# Antibody design against a DUF504 domain-containing protein

Target, a DUF504 domain-containing protein from Candidatus Thermoplasmatota: MVFPREVLNELRWHPTRSLDKAEITYEHRGAPGDVQVISGSEIVELGRSFFGTEESKIPYHRIRKIRLLGEKGETDKIWEFSP

Starting antibody Fv, numbered sequentially along each chain: VH: EVQLVESGGSVVQPGRALRLSCAASGITFSTSNMYWVRQAPGKGLEWLGYIWGRTGRAYYADSVKGRFTISRDNSKNTLYLQMNSLRIEDTAVYYCAKEADGDRLSPPNDDVWGQGTTVTVSS VL: QSVLTQPRSVSGSPGQSVTISCTGTSSDVGDIDFVSWYQQHPGKAPKFMIYDDNKRASGVPDRFSGSKSGNTASLIISGLQAEDEADYYCSSLTSNDQYVFGGGTQLTVL

Predicted starting complex, target first:
């Protein structure tokens, strides 16, 4: 099994993939459907247990899906994570 | 080799302030996430707070929020803990630590701790 | 007060195995996650031993292992040696997104 932090790190350091081309869906109480979707380009910090955006500190265990986009905006790969 | 060296611990009276330093070497300090932990004599470990490498934003345990401030000076590779309004219960050994990067492909992927500096608050 | 419960002490003889538990004990803790284990000899700084529930830090012998089942994490030390006599702490991220330590366990090697 692959954990969300491992996927984000792989995309950040991968020679031909980019975190900037990923969409991250994470649990967010109160949002429509109780999730929020951000671009990987919004991630500025990767910690052991949390990732950080300019405004938020989000635990990796709240991530539900990571979708990697191809050059034309199509889905290249999807990882899904259960609570 | 990663090394963290705390300094600035001393004996002070209640109500006074004290600043601890944590000098780092062997790491890319400007992107390293760091935290502080303390240990009162004969007691366990207590997490105090955390600071992001890139943004410098800090987060604190409720027990010290409002009295302690974590900051960093990337030009000196130094982390600071400013402790104000010190109380007798703040007596402890204070450790700084570097959180490992989350990179699975670049071992070692270990948190690194300093050896600690002792703060004694007594009248 | 720690929201992660560890036994106050455990003991074993050289060559035996011991298990140190770490259990989330309040509704505010919720499910434990990202469990780490630290070893501390008297007068020394804590040493980072296990992270991400079950991964060994660099230089840690494979006789140290971590596991998690339900809301309890375990540190298993096999082939006990005299130098394993120390205090052991767990830490975890809680469901309230807080990082906490357990109260510590004193391991005595007979």
């Amino acid at each position: 099994m692959v954990f969300p932090r491992e996927v984000l790190n792989e995309l950040r350091w991968h020679p031909t993939r980019s975190l900037d081309k990923a969409e991250i869906t994470y649990e967010h109480r109160g949002a429509p459907g109780d999730v929020q979707v951000i671009s990987g380009s919004e991630i500025v910090e990767l910690g052991r247990s949390f990732f950080g955006t300019e405004e938020s500190k989000i635990p990796y265990h709240r991530i539900r899906k990571i979708r990697l986009l191809g050059e034309k905006g199509e889905t290249d790969k999807i990882w899904e994570f259960s609570p | 080799e990663v090394q963290l060296v705390e300094s600035g611990g001393s004996v002070v009276q209640p109500g006074r302030a004290l600043r601890l330093s944590c000098a780092a070497s062997g790491i890319t300090f400007s992107t390293s996430n760091m935290y502080w932990v303390r240990q009162a004599p004969g007691k366990g470990l207590e997490w105090l707070g955390y600071i992001w490498g890139r943004t410098g934003r800090a987060y604190y345990a409720d027990s010290v929020k409002g009295r302690f401030t974590i900051s960093r000076d990337n030009s000196k590779n130094t982390l600071y803990l400013q402790m104000n309004s010190l109380r007798i219960e703040d007596t402890a050994v204070y450790y700084c630590a570097k959180e490992a990067d989350g990179d699975r492909l670049s071992p070692p992927n270990d948190d690194v701790w300093g050896q600690g500096t002792t703060v004694t608050v007594s009248s | 007060q720690s929201v992660l419960t560890q036994p106050r002490s455990v003991s074993g003889s050289p060559g035996q195995s011991v298990t140190i538990s770490c259990t989330g004990t309040s509704s505010d803790v919720g499910d434990i996650d990202f469990v780490s284990w630290y070893q501390q000899h008297p007068g020394k700084a804590p040493k980072f031993m296990i992270y991400d529930d079950n991964k060994r830090a660099s230089g840690v012998p494979d006789r140290f292992s971590g596991s998690k089942s339900g809301n309890t994490a375990s540190l298993i030390i096999s082939g006990l040696q005299a130098e394993d006599e120390a205090d052991y702490y767990c830490s975890s991220l809680t469901s309230n997104d807080q990082y906490v330590f357990g109260g510590g366990t004193q391991l005595t090697v007979l």

All structures and outcomes here are computational predictions, and none has been confirmed by experiment.

## CDR-H3 and the surrounding loops

The starting design is the first template, against which each candidate is compared until another takes its place. Four replacements come together: heavy tyrosine 59 to isoleucine, heavy arginine 104 to isoleucine, heavy asparagine 109 to arginine and light aspartate 33 to serine. The candidate ranks far worse, with no reliable pose. Isoleucine cannot keep heavy Arg104's salt bridge to target Glu6, and heavy Arg109 would bring positive charge near target Arg48, but no single cause can be isolated.

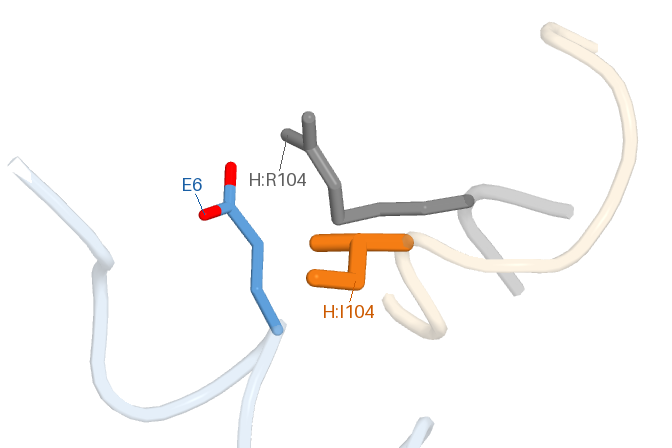
Heavy arginine 104 to isoleucine near target Glu6, laid onto the template's pose, with the old side chain gray, the new one orange and target residues blue. The close-ups each come from a single predicted structure, whose polar contacts are dashed; the description keeps to bonds found in a majority of the models.

Heavy aspartate 111 to threonine, on its own, is predicted to destabilize the complex severely. The aspartate forms a salt bridge with target Arg48, and with threonine the model finds no dependable placement. A short, neutral side chain cannot balance the arginine, which suggests this charge pair is an anchor.

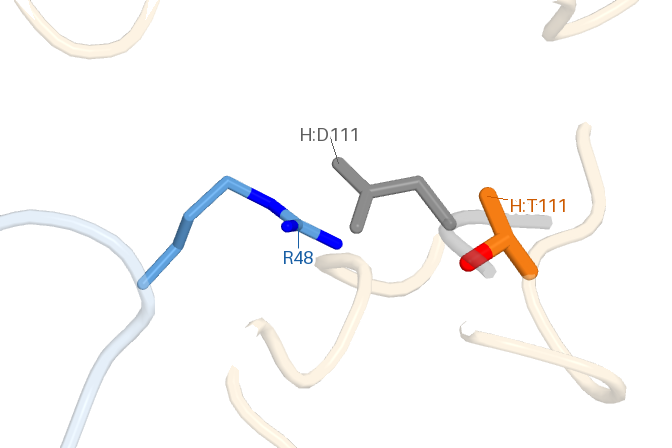
Heavy aspartate 111 to threonine near target Arg48, laid onto the template's pose.

## CDR-H2 and CDR-L3

The next candidate combines heavy tyrosine 50 to arginine, heavy arginine 54 to threonine, heavy threonine 55 to tyrosine and light tyrosine 51 to isoleucine. It ranks far worse, and its pose is uncertain. In the template, heavy Arg54 and Thr55 hydrogen-bond to the target strand at Val44 and Glu45, while light Tyr51 rests against target Arg48. Crowding the strand or removing that ring could each contribute.

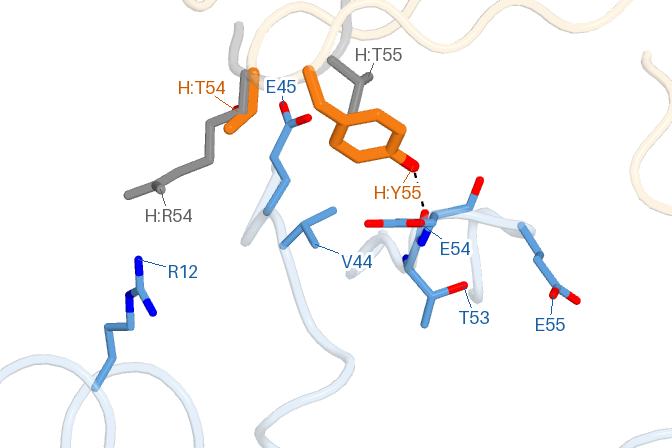
Heavy threonine 55 to tyrosine and arginine 54 to threonine, with target Arg12, Val44, Glu45 and Glu54.

With light aspartate 97 to phenylalanine, the design ranks worse. The aspartate lies against target Phe50 and Pro59 and pairs with target Arg62. A ring might seem suited to the two nonpolar neighbors, but it gives up the salt bridge, and no trustworthy pose emerges.

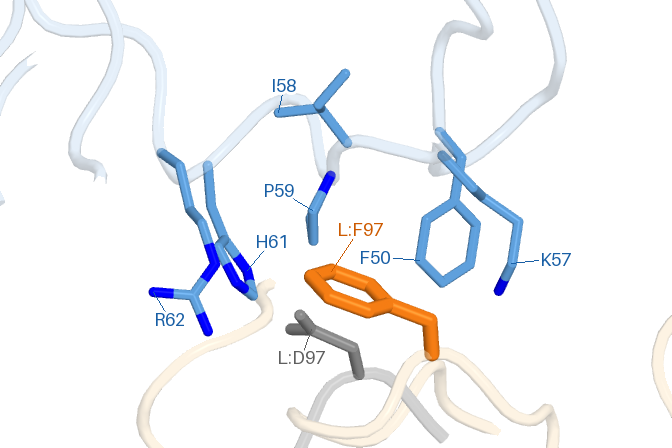
Light aspartate 97 to phenylalanine near target Phe50, Pro59 and Arg62, laid onto the template's pose.

Heavy tyrosine 59 to aspartate leaves the ranking essentially unchanged. Both residues lie against target Lys57, and aspartate adds a salt bridge to it. The new attraction may simply offset the loss of the ring's broad surface. The template keeps its tyrosine.

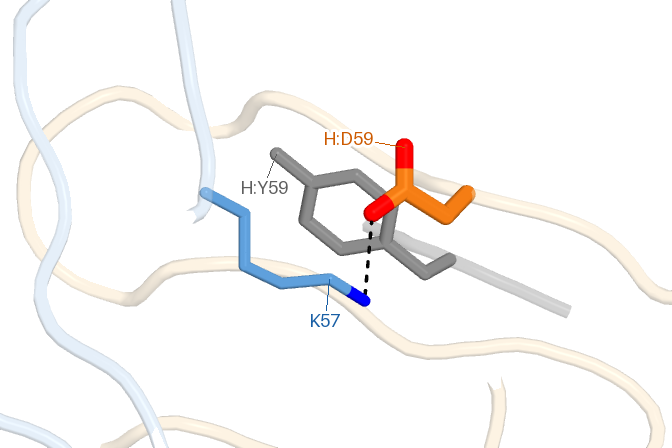
Heavy tyrosine 59 to aspartate, with target Lys57.

Light leucine 93 to isoleucine is predicted to stabilize the complex greatly. Leucine touches target Phe50, whereas isoleucine also reaches target Pro59 and His61. The two are the same size, so branching nearer the backbone probably fits this patch better. Elsewhere, heavy Tyr50 gains contact with target Lys57, and heavy Asp103 with target Leu46. This candidate becomes the template.

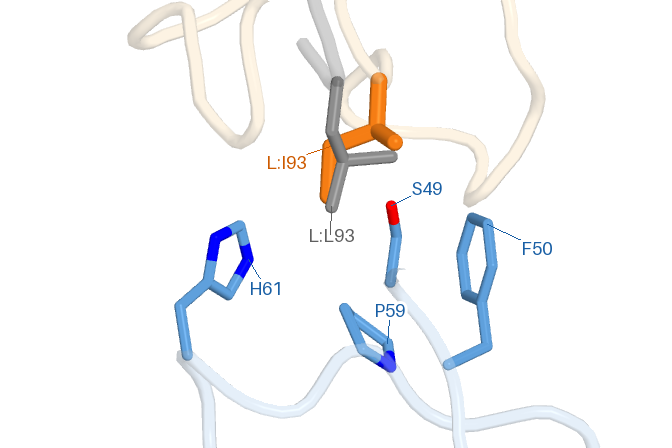
Light leucine 93 to isoleucine, with target Phe50, Pro59 and His61.

Changing heavy tryptophan 52 to phenylalanine ranks worse. The smaller ring keeps target Glu45, Gly52 and Lys57 but no longer covers target Gly47, Phe50 or Phe51. In this template, that lost surface appears to go uncompensated.

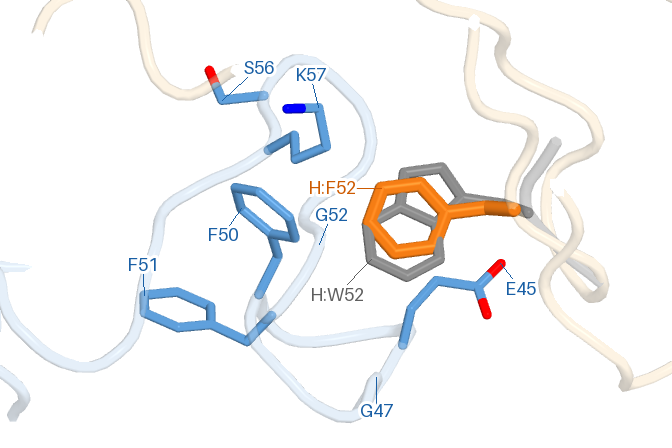
Heavy tryptophan 52 to phenylalanine, with target Glu45, Gly47, Phe50, Phe51 and Gly52.

A strongly destabilized complex is predicted for light aspartate 97 to asparagine. The amide hydrogen-bonds to target Arg62 and the backbone of target Lys57, but the salt bridge is gone, as is the packing against target Phe50 and Pro59. Together with the phenylalanine result, this points to a need for negative charge.

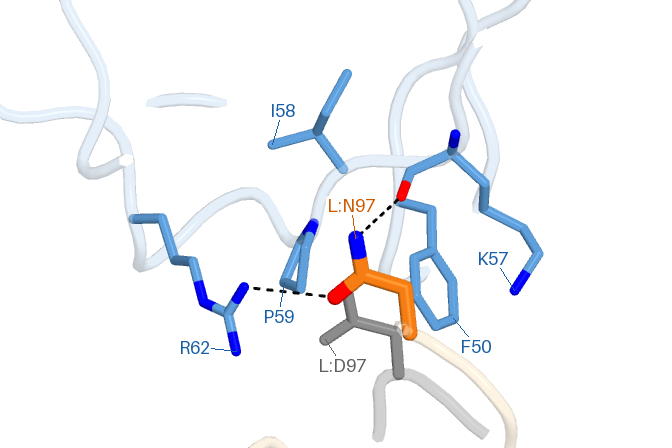
Light aspartate 97 to asparagine, with target Phe50, Lys57, Pro59 and Arg62.

## CDR-L2 and the heavy-chain loops

Light aspartate 52 to glutamate ranks far worse. Aspartate forms a salt bridge with target Arg5, while the longer glutamate hydrogen-bonds to target Ser49 instead. Across the interface, heavy Trp52 loses target Phe50 and heavy Thr55 loses a hydrogen bond to target Glu45. New salt bridges form elsewhere, but the extra length seems to disturb the wider fit.

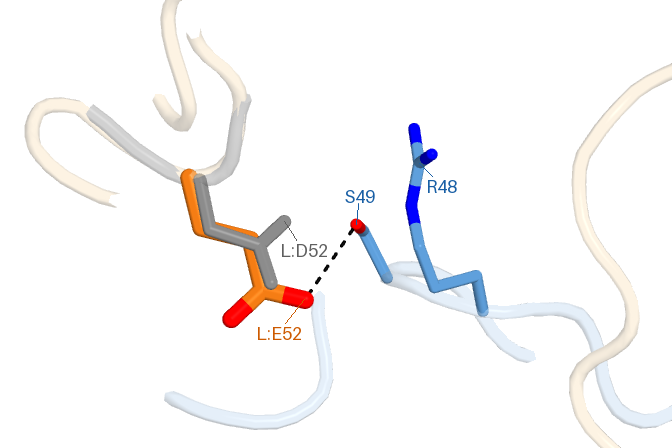
Light aspartate 52 to glutamate near target Arg48 and Ser49, with the old binder laid onto the new pose.

Heavy asparagine 33 to aspartate is joined by heavy arginine 54 to asparagine, heavy tyrosine 59 to arginine and heavy leucine 105 to valine. The set ranks far worse, and the model cannot place it with confidence. Heavy Asp33 would sit near target Glu45, and heavy Arg59 near target Lys57. Repulsion between like charges is a plausible cause, though neither pairing is tested alone.

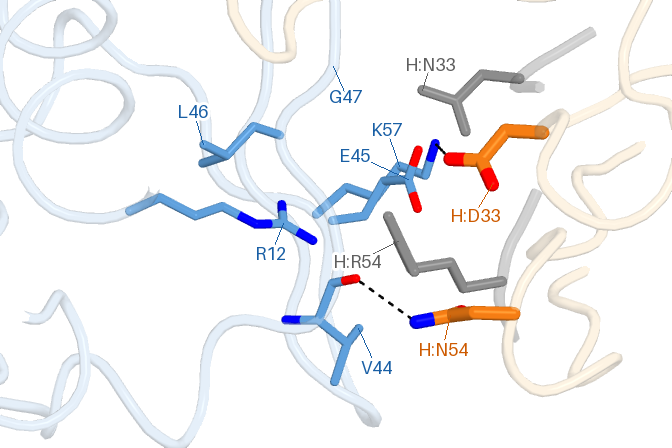
Heavy arginine 54 to asparagine and asparagine 33 to aspartate, with target Arg12, Glu45, Leu46 and Gly47.

Another candidate carries heavy tryptophan 52 to phenylalanine, heavy threonine 55 to serine, heavy arginine 57 to lysine and light tyrosine 99 to aspartate. It is predicted to stabilize the complex, and all four replacements enter the template.

Heavy Lys57 keeps the arginine's hydrogen bond to the backbone of target Glu54, adds a salt bridge to that residue and touches target Val44. Light Asp99 trades the tyrosine's contacts with target Ser49 and Phe50 for a salt bridge to target Lys57. Heavy Ser55 preserves the hydrogen bonds to target Glu45, and heavy Phe52 now retains target Phe50. Since phenylalanine alone ranks worse, its companions probably compensate for it or change its setting.

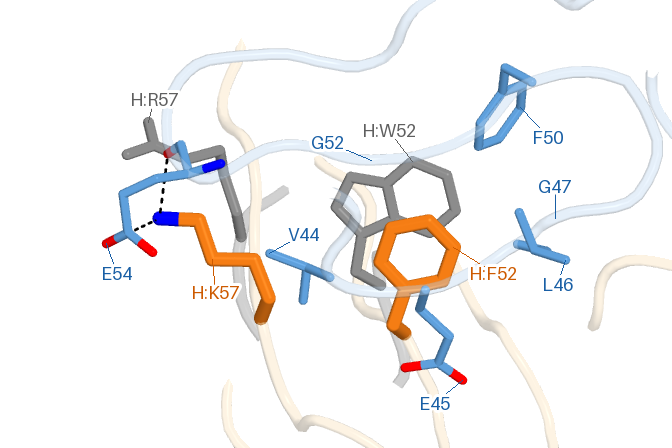
Heavy tryptophan 52 to phenylalanine and arginine 57 to lysine, with target Val44, Glu45, Phe50 and Glu54.

## The edges of the interface

For light glutamine 98 to threonine, the ranking is worse. Neither residue makes lasting contact with the target. The neighboring light Asp97 loses a hydrogen bond to target Ser56, while light Ser95 gains a backbone bond to target Arg62, so the effect may run through the shape of the loop.

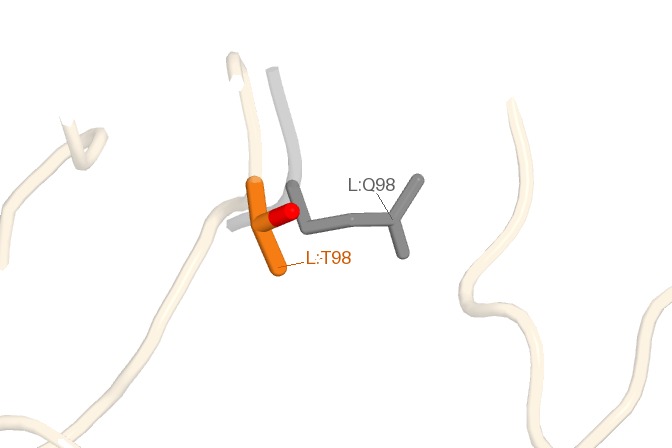
Light glutamine 98 to threonine, with no target residue close enough to draw.

Heavy serine 32 to asparagine ranks better and is carried forward. This position also stays clear of the target, so direct contacts do not explain the result. Heavy Phe52 gains target Leu46, and the backbones of heavy Glu99 and Gly102 gain hydrogen bonds to target Arg48 and Arg12, respectively. The asparagine may help position the neighboring loops.

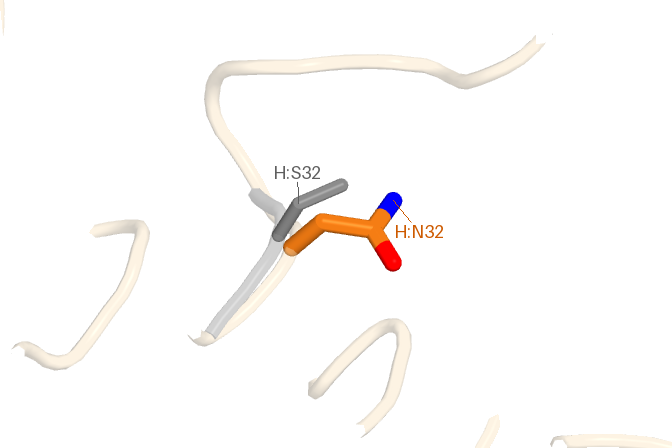
Heavy serine 32 to asparagine, with no target residue close enough to draw.

## Around target Phe50, Glu45 and Lys57

Shortening light isoleucine 93 to valine is predicted to destabilize the complex sharply. Valine still touches target Pro59 but falls short of target Phe50, and the heavy-chain contacts that arrived with Asn32 disappear. The site apparently needs isoleucine's length as well as its branching.

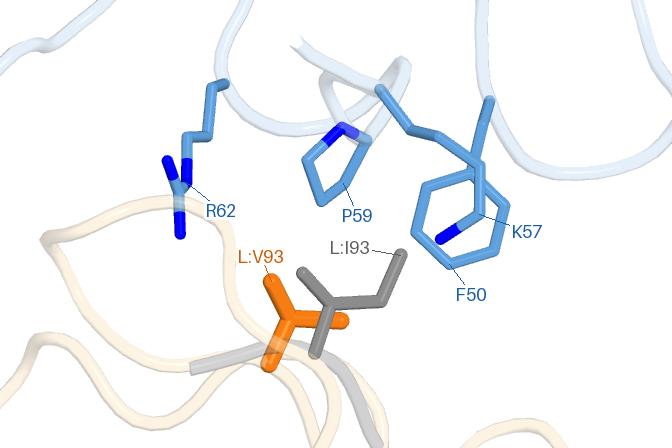
Light isoleucine 93 to valine, with target Phe50 and Pro59.

The candidate with heavy arginine 54 to histidine ranks worse. Both residues hydrogen-bond to target Glu45 through their backbone, so local contacts offer no explanation. The heavy-chain contacts with target Leu46 and Arg12 and a backbone bond to target Arg48 again drop out, suggesting an indirect effect.

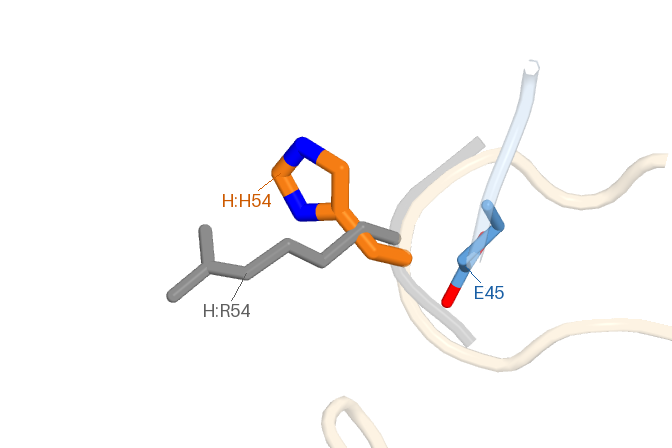
Heavy arginine 54 to histidine, with target Glu45.

Heavy tyrosine 59 to serine ranks far worse. By now the tyrosine lies along target Glu55, Ser56 and Lys57 and hydrogen-bonds to the backbone of target Thr53. Serine only grazes the lysine, and the pose shifts, bringing heavy Arg54 close to the like-charged target Arg12. Unlike aspartate in the earlier template, serine has no charge to make up for the missing ring.

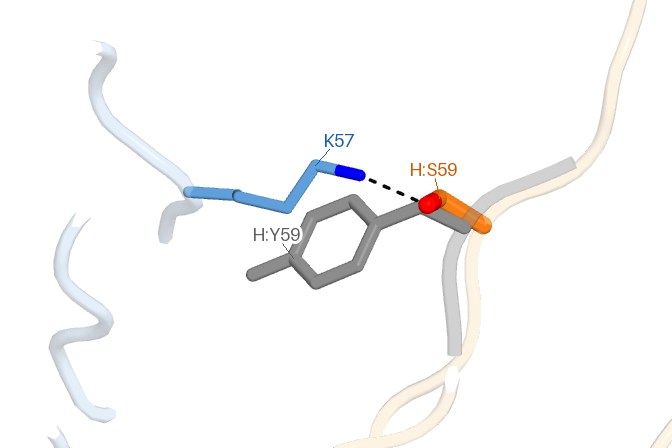
Heavy tyrosine 59 to serine near target Lys57, with the old binder laid onto the new pose.

Heavy tyrosine 59 to asparagine is combined with light serine 27 to alanine, light isoleucine 93 to leucine and light serine 95 to asparagine. The prediction is a much less stable complex. Heavy Asn59 loses hold of the target loop, light Leu93 touches target Lys57 and Pro59 but misses Phe50, and the serines' faint contacts vanish. The first two losses echo the single replacements at those positions, though their shares cannot be separated.

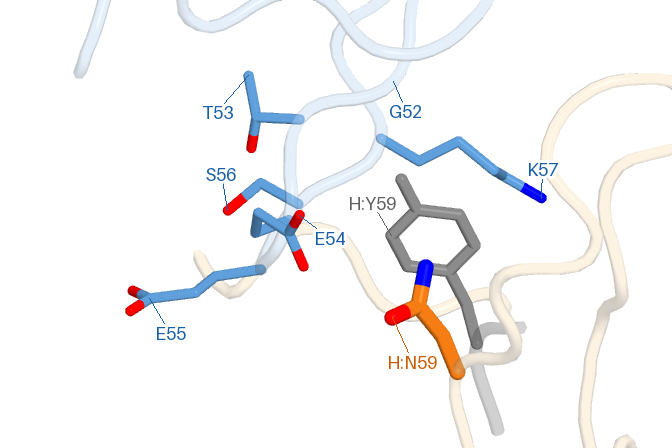
Heavy tyrosine 59 to asparagine, with target residues Gly52 through Lys57.

## What the target wants from a binder

The best design carries heavy Asn32, Phe52, Ser55 and Lys57 with light Ile93 and Asp99. It ranks far better than the start, and its interface is predicted with confidence.

Its sequence: VH: EVQLVESGGSVVQPGRALRLSCAASGITFSTNNMYWVRQAPGKGLEWLGYIFGRSGKAYYADSVKGRFTISRDNSKNTLYLQMNSLRIEDTAVYYCAKEADGDRLSPPNDDVWGQGTTVTVSS VL: QSVLTQPRSVSGSPGQSVTISCTGTSSDVGDIDFVSWYQQHPGKAPKFMIYDDNKRASGVPDRFSGSKSGNTASLIISGLQAEDEADYYCSSITSNDQDVFGGGTQLTVL

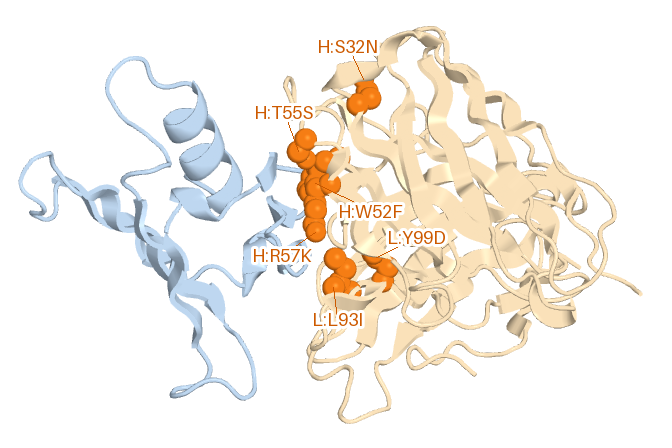
The whole final complex, with the target pale blue, the binder pale orange and side chains that differ from the start as orange spheres.

The predictions favor close nonpolar packing around target Phe50 and Pro59, with isoleucine at light 93 and an aromatic ring at heavy 52. Phenylalanine there is supported only alongside heavy Ser55, heavy Lys57 and light Asp99. Tyrosine at heavy 59 covers the target loop leading to Lys57.

Around that patch, they favor complementary charges: heavy Asp111 for target Arg48, light Asp97 for target Arg62 and, as part of the combined change, light Asp99 for target Lys57 and heavy Lys57 for target Glu54. A small hydroxyl side chain at heavy 55 suits target Glu45. Heavy Asn32, heavy Arg54 and light Gln98 are preferred over the alternatives tried, apparently for indirect reasons.

They disfavor neutralizing heavy 111 or light 97, lengthening light Asp52, using leucine or valine at light 93, and placing a small neutral residue at heavy 59.